Biochemist: The target is the ATP synthase epsilon chain from Clostridium kluyveri.

Target sequence: MAEVLKLTILTPDREFYKGEVLEVITDSIQGNITILPGHMPLITTLKSTDTRIVEKSGKELKAFTSNGILEIKNNELKILCDVCEWPGEIDLKRAEEAKKRAEQRLAHKDGIDVKRAQLALNRALARINLLK

Starting minibinder: MTEEELKKLEEVVKKYKGWSEREKEMVEIFLRILKKSIDNEEGLDSFLTFLVNQAPEDKEIMEVIKEMGFNPEEFLRSYYEGDYEDYFAD

Here is the predicted structure of the unmutated complex.
Amino acid sequence: MAEVLKLTILTPDREFYKGEVLEVITDSIQGNITILPGHMPLITTLKSTDTRIVEKSGKELKAFTSNGILEIKNNELKILCDVCEWPGEIDLKRAEEAKKRAEQRLAHKDGIDVKRAQLALNRALARINLLK
Amino acid sequence: MTEEELKKLEEVVKKYKGWSEREKEMVEIFLRILKKSIDNEEGLDSFLTFLVNQAPEDKEIMEVIKEMGFNPEEFLRSYYEGDYEDYFAD
């Protein structure tokens, strides 16, 4: 019997996705990860990225998922993010503006939180790259 | 973040009564991650982002965040979306 993951992606405001899937590819603080049925229990922190989902049908989906948490156990996969967006929900203009702001802050490191500027840049790049 | 800071943060977070059931689950998971790795900067950033946007009215949580050396205004969703608004007006 072929096994599936029961994927739920949540933000505080909505249930972004729920379904049976074959594979999820995303990016953790430990590097890019692929979750398949039978994956050992894991809880980890996610980076902003384009998360790829392969549904049971074989259909592939891509979504922007912000920094968050991944938990997998007993083939139940939960992704909890502050913001998640489908490609059609992404405002490319705002993402490009956010990229420029982060780049300017990083170029002039005086009086800024470098870590937070870097996170903002990564988030903007993930949105922009998802649409390419 | 120190162990004492995490303990203090956990205390004020668990005291807040405004969590939905979904938010309670998220809080539990955030705390588990940080207890496993107190130096997890991205995990802490994600948790503080969650707290500021989902419980902005709780003064005890905001005070602990400030005591940890963070400015809550920088974690507001409007900051990440390119518009800045003052959610902590007096």

Structural biologist: All structures and binding effects here are computed predictions, not measurements.

Biochemist: What does Lys36Ala + Thr49Glu do to the binder?

Structural biologist: It is predicted to be neutral. Lys36, in helix 2, only grazes target Ile43, so alanine gives up little. In helix 3, Thr49 rests against target Asp82; glutamate puts a like charge there but forms a salt bridge with target Arg116, effects that may cancel.

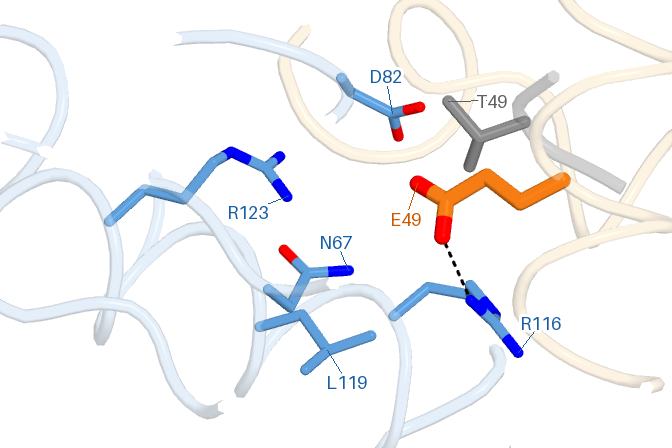
Thr49Glu near target Asp82 and Arg116, with the old side chain gray, the new one orange and target residues blue. These views use one predicted model apiece and draw its polar contacts as dashes; only those that persist from model to model count as bonds in the text.

Biochemist: And Arg22Tyr + Asp83Gln?

Structural biologist: That mutant ranks lower. Arg22, in helix 2, lies against target Leu10 and hydrogen-bonds to the Pro12 backbone, while Asp83, in helix 5, pairs with target Arg94. Removing either charge could matter, but the mutant cannot be placed reliably.

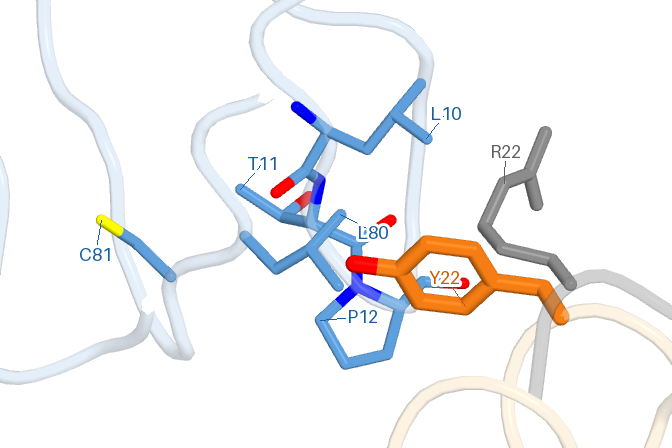
Arg22Tyr beside target Leu10, Thr11 and Pro12.

Biochemist: How about Arg22Ile + Glu81Pro?

Structural biologist: It ranks level with the template. Isoleucine keeps the contact with target Leu10 but not the backbone hydrogen bond. Proline, in the loop before helix 5, gives up a salt bridge to target Arg127 but also removes a charge near target Glu85. The binder shifts, and those changes may offset each other.

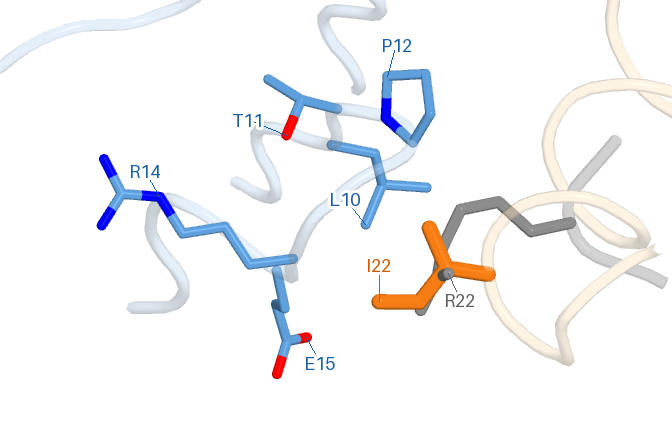
Arg22Ile beside target Leu10 and Pro12.

Biochemist: What happens with Phe30Val + Thr49Asn?

Structural biologist: The pair is predicted to be strongly deleterious. Phe30, in helix 2, touches target Ile69, which the smaller valine might not reach, and Asn49 replaces the threonine against target Asp82. With the docking uncertain, neither can be singled out.

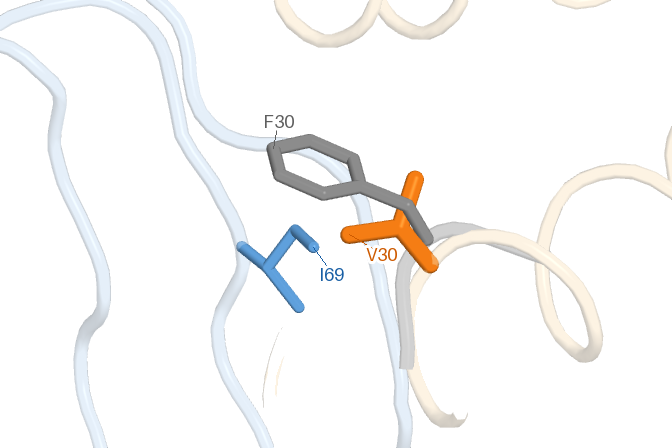
Phe30Val, laid onto the earlier pose, with target Ile69.

Biochemist: And Ser46Asn + Asp86Lys?

Structural biologist: This is predicted to be beneficial and becomes the template. Ser46, in helix 3, only brushes target Asn67 and Gly68. The longer asparagine hydrogen-bonds to Asn67 and the Gly68 backbone, a plausible source of the gain. Position 86, in helix 5, makes no lasting contact, though its charge reversal could contribute. Binder Asp45 and Glu81 also gain salt bridges to target Lys115 and Arg123, respectively.

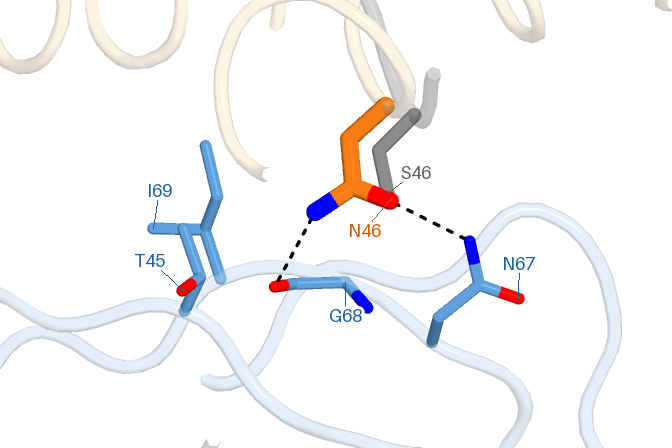
Ser46Asn beside target Asn67 and Gly68.

Biochemist: What about Ile33Leu + Glu67Lys?

Structural biologist: It ranks higher, so both mutations carry forward. Leu33, in helix 2, meets target Ile43, Thr44 and Ile69 just as isoleucine does, and position 67, in helix 4, stays clear of the target. Nearby, binder Ile29 gains contact with target Ile69, and binder Asn40 hydrogen-bonds to target Thr45. The helix may sit better, but the contacts give no clear cause.

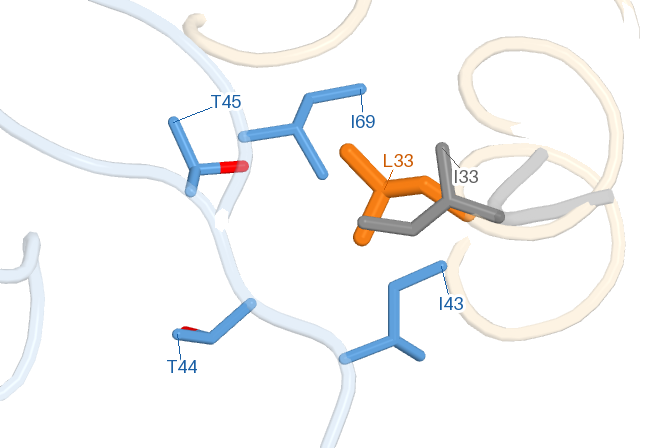
Ile33Leu against target Ile43, Thr44 and Ile69.

Biochemist: How does Asn53Ile + Tyr80Phe + Glu81Asp fare?

Structural biologist: It ranks far lower. Asn53, in helix 3, has no stable partner, Tyr80 skims the target's helical surface, and Glu81 bridges to target Arg123 and Arg127. The mutant removes a hydroxyl and shortens that acid, but no dependable placement emerges to show what matters.

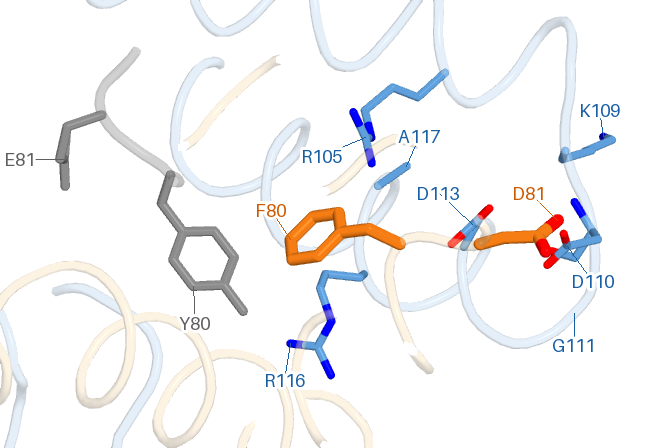
Tyr80Phe + Glu81Asp, laid onto the earlier pose, near target Arg105, Asp113 and Arg116.

Biochemist: And Glu25Phe + Phe75Gly + Glu81Leu?

Structural biologist: Those are predicted to be strongly deleterious together. In helix 2, Phe25 still touches target Leu10 and Lys78 but cannot form glutamate's salt bridge with the lysine. Gly75, in the loop, loses most of the contact with target Arg116, and Leu81 drops its arginine partners. The binder also moves.

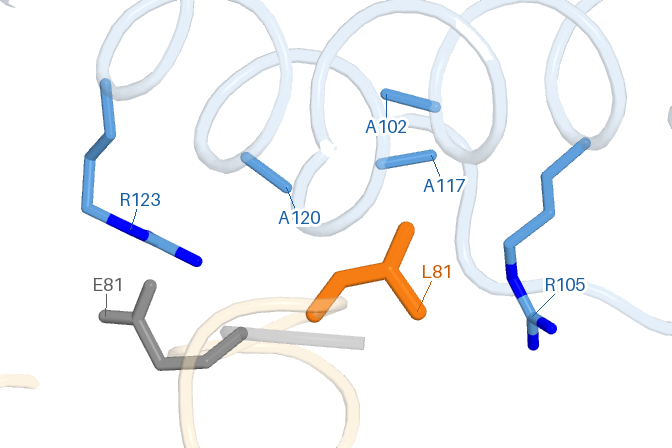
Glu81Leu near target Ala120 and Arg123, with the old binder laid onto the new pose.

Biochemist: What of Glu25Tyr + Lys36Met + Phe50Met?

Structural biologist: It falls far below the template in rank. Tyr25 trades the salt bridge for packing against target Leu10, Lys78 and Leu80, and Met36 settles against target Ile43. In helix 3, Met50 loses phenylalanine's contact with target Pro12. The pose changes, and the added packing apparently cannot repay the losses.

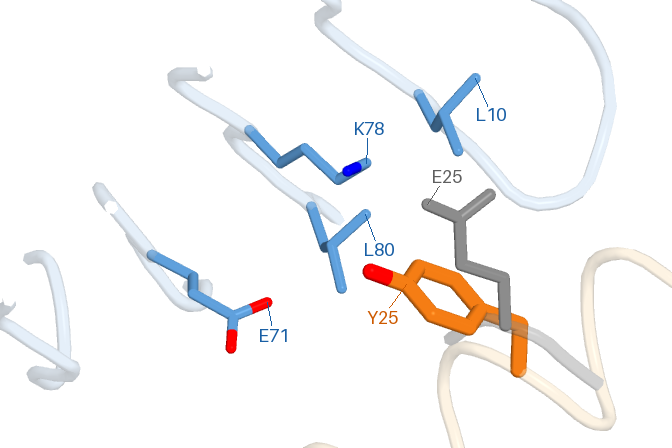
Glu25Tyr with target Leu10, Lys78 and Leu80.

Biochemist: And Arg22Tyr + Tyr80Trp?

Structural biologist: The prediction is strongly deleterious. In this template, Arg22 hydrogen-bonds to the backbone of target Thr11, Pro12 and Asp13. Tyrosine lies along that stretch without those bonds, while Trp80 leans on target Arg105, Ile112 and Arg116. The lost hydrogen bonds may outweigh the aromatic contacts.

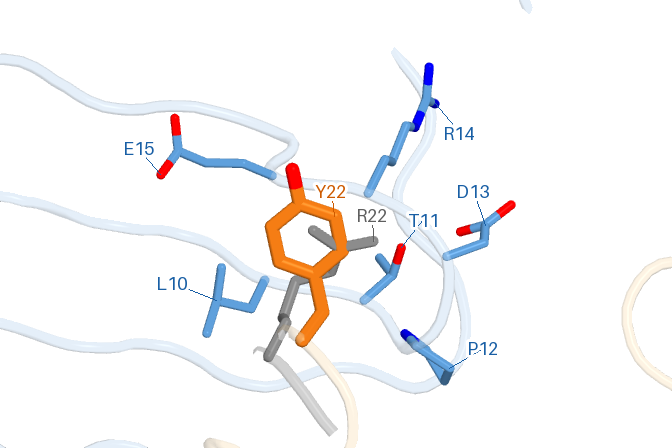
Arg22Tyr along the target from Leu10 to Glu15.

Biochemist: How about Arg22Ser + Glu41Tyr + Glu81Leu?

Structural biologist: That ranks much lower. Serine scarcely reaches target Leu10 and makes none of arginine's backbone bonds. Tyr41, in helix 3, touches target Lys115 where glutamate forms a salt bridge, and Leu81 finds no partner. The binder shifts, plausibly because polar anchors go at separate sites.

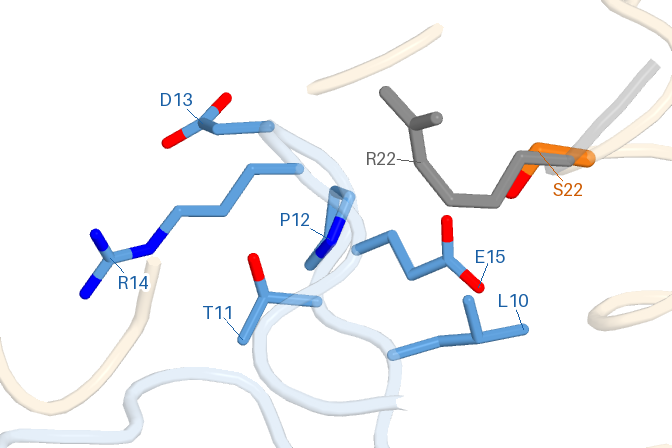
Arg22Ser near target Leu10, Pro12 and Asp13.

Biochemist: What does Glu25Ala + Glu81Gln give?

Structural biologist: It is predicted to be highly deleterious. Both positions lose their charge and their hold on the target. As the binder repositions, its Glu41 and Asp45 also lose their bridges to target Lys115 and Arg116.

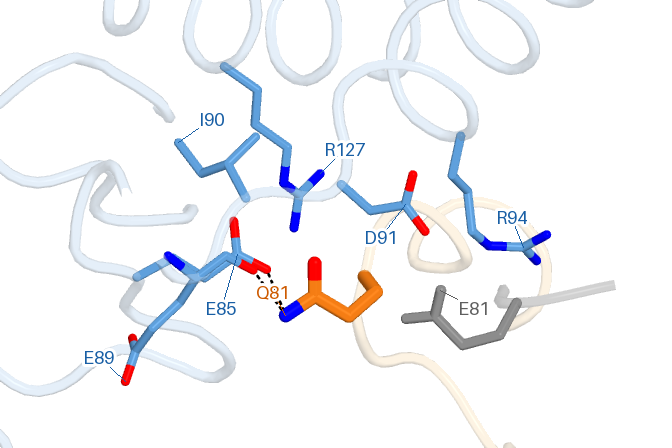
Glu81Gln near target Glu85, Arg94 and Arg127, with the old binder laid onto the new pose.

Biochemist: And Arg22Met + Glu81Gln?

Structural biologist: This mutant ranks far lower. Methionine preserves the contact with target Leu10 and Arg14 but cannot donate hydrogen bonds, and glutamine loses the salt bridges. Since Arg22Ile + Glu81Pro is neutral in the starting design, the cost may depend on the richer bonding both positions have in this template.

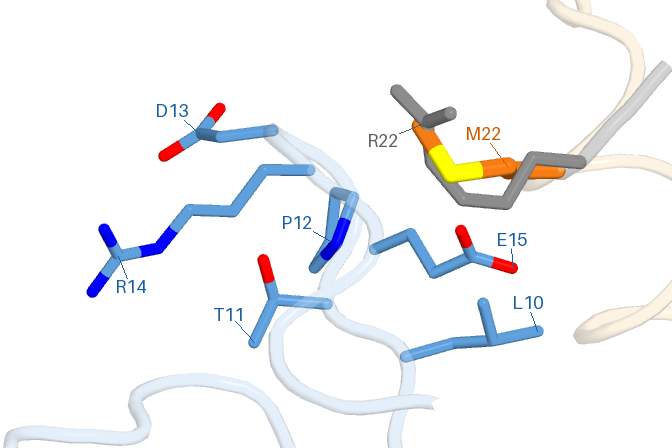
Arg22Met beside target Leu10, Pro12 and Arg14.

Biochemist: What about Glu25Trp + Tyr84Trp?

Structural biologist: The combination is predicted to be strongly deleterious. Trp25 covers target Leu10, Lys78 and Leu80 but offers the lysine no countercharge. In helix 5, Trp84 loses tyrosine's contact with target Arg101. Binder Arg22 also lets go of the target Asp13 backbone.

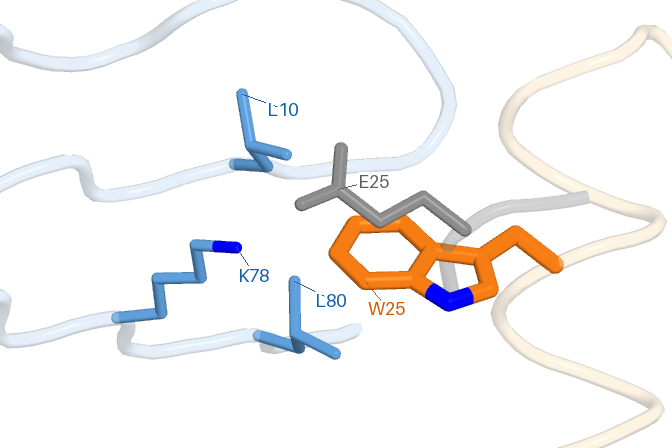
Glu25Trp against target Leu10, Lys78 and Leu80.

Biochemist: And Glu81Asp + Tyr84Asn + Phe88Tyr?

Structural biologist: It ranks higher and becomes the template. Asp81 keeps the bridge to target Arg123, gives up Arg127 and touches Ala120. Asn84 leaves target Arg101, position 88 in helix 5 remains unengaged, and binder Tyr80 gains contact with target Asp91. The loop may seat better, though no single mutation earns the credit. Evidently Asp81 is tolerable here and Tyr84's contact is dispensable.

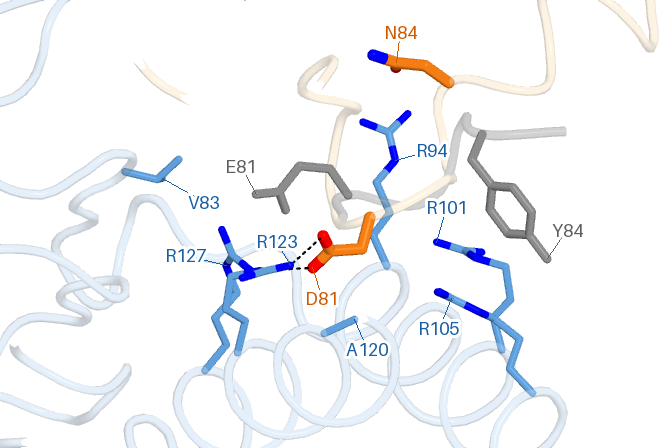
Glu81Asp + Tyr84Asn near target Arg101, Ala120, Arg123 and Arg127.

Biochemist: How does Glu25Met + Tyr79Phe come out?

Structural biologist: It ranks far lower. Met25 loses the grip on target Leu10 and Lys78. The binder adopts another pose, in which loop residue 79 leaves target Arg94 and just brushes target Ile29 and Ile43. Either the missing charge or the missing hydroxyl could be responsible.

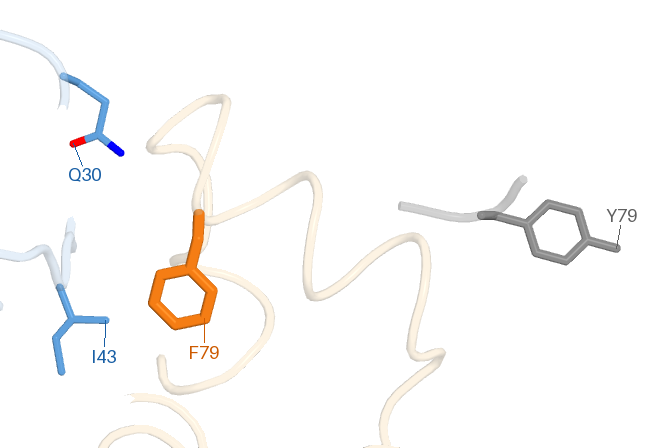
Tyr79Phe near target Gln30 and Ile43, with the old binder laid onto the new pose.

Biochemist: Which design is best overall?

Structural biologist: The one carrying Ile33Leu + Ser46Asn + Glu67Lys + Glu81Asp + Tyr84Asn + Asp86Lys + Phe88Tyr. It ranks far higher than the start, with a confidently predicted interface.

Final sequence: MTEEELKKLEEVVKKYKGWSEREKEMVEIFLRLLKKSIDNEEGLDNFLTFLVNQAPEDKEIMEVIKKMGFNPEEFLRSYYDGDNEKYYAD

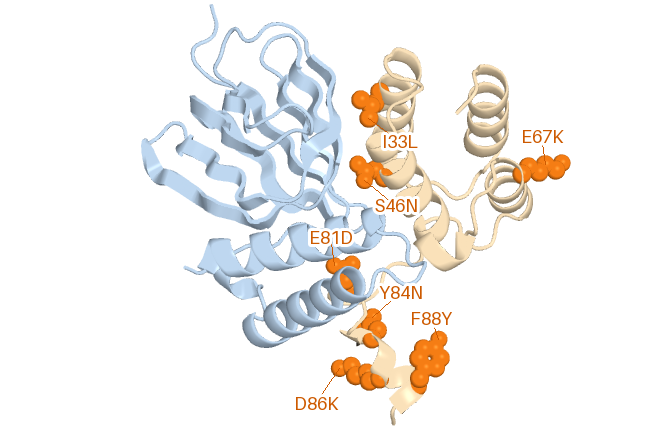
The final complex, with the target pale blue, the binder pale orange and side chains that differ from the start as orange spheres.

Biochemist: So what does this target want from a binder?

Structural biologist: The predictions favor a hydrophobic center with polar anchors around it. Binder Met26, Ile29, Phe30 and Leu33 cover target Leu10, Ile43, Ile69 and Leu80, and Phe50 meets target Pro12. Around them, binder Arg22 donates hydrogen bonds to the target's Thr11 to Asp13 backbone, Glu25 pairs with target Lys78, Arg32 with target Glu71, and Asn46 bonds to target Asn67.

The target's basic helices suit acids at binder positions 41, 45, 81 and 83, facing Lys115, Arg116, Arg123 and Arg94, with aromatic rings at binder positions 75, 79 and 80 resting against arginines.

The predictions discourage trading those anchors for hydrophobic bulk or uncharged side chains. Every mutant replacing Glu25 ranks far lower, and once Arg22 and Glu81 gain their extra bonds, so does every mutant removing either charge. Mutations always come in combination, so each position's share remains an inference.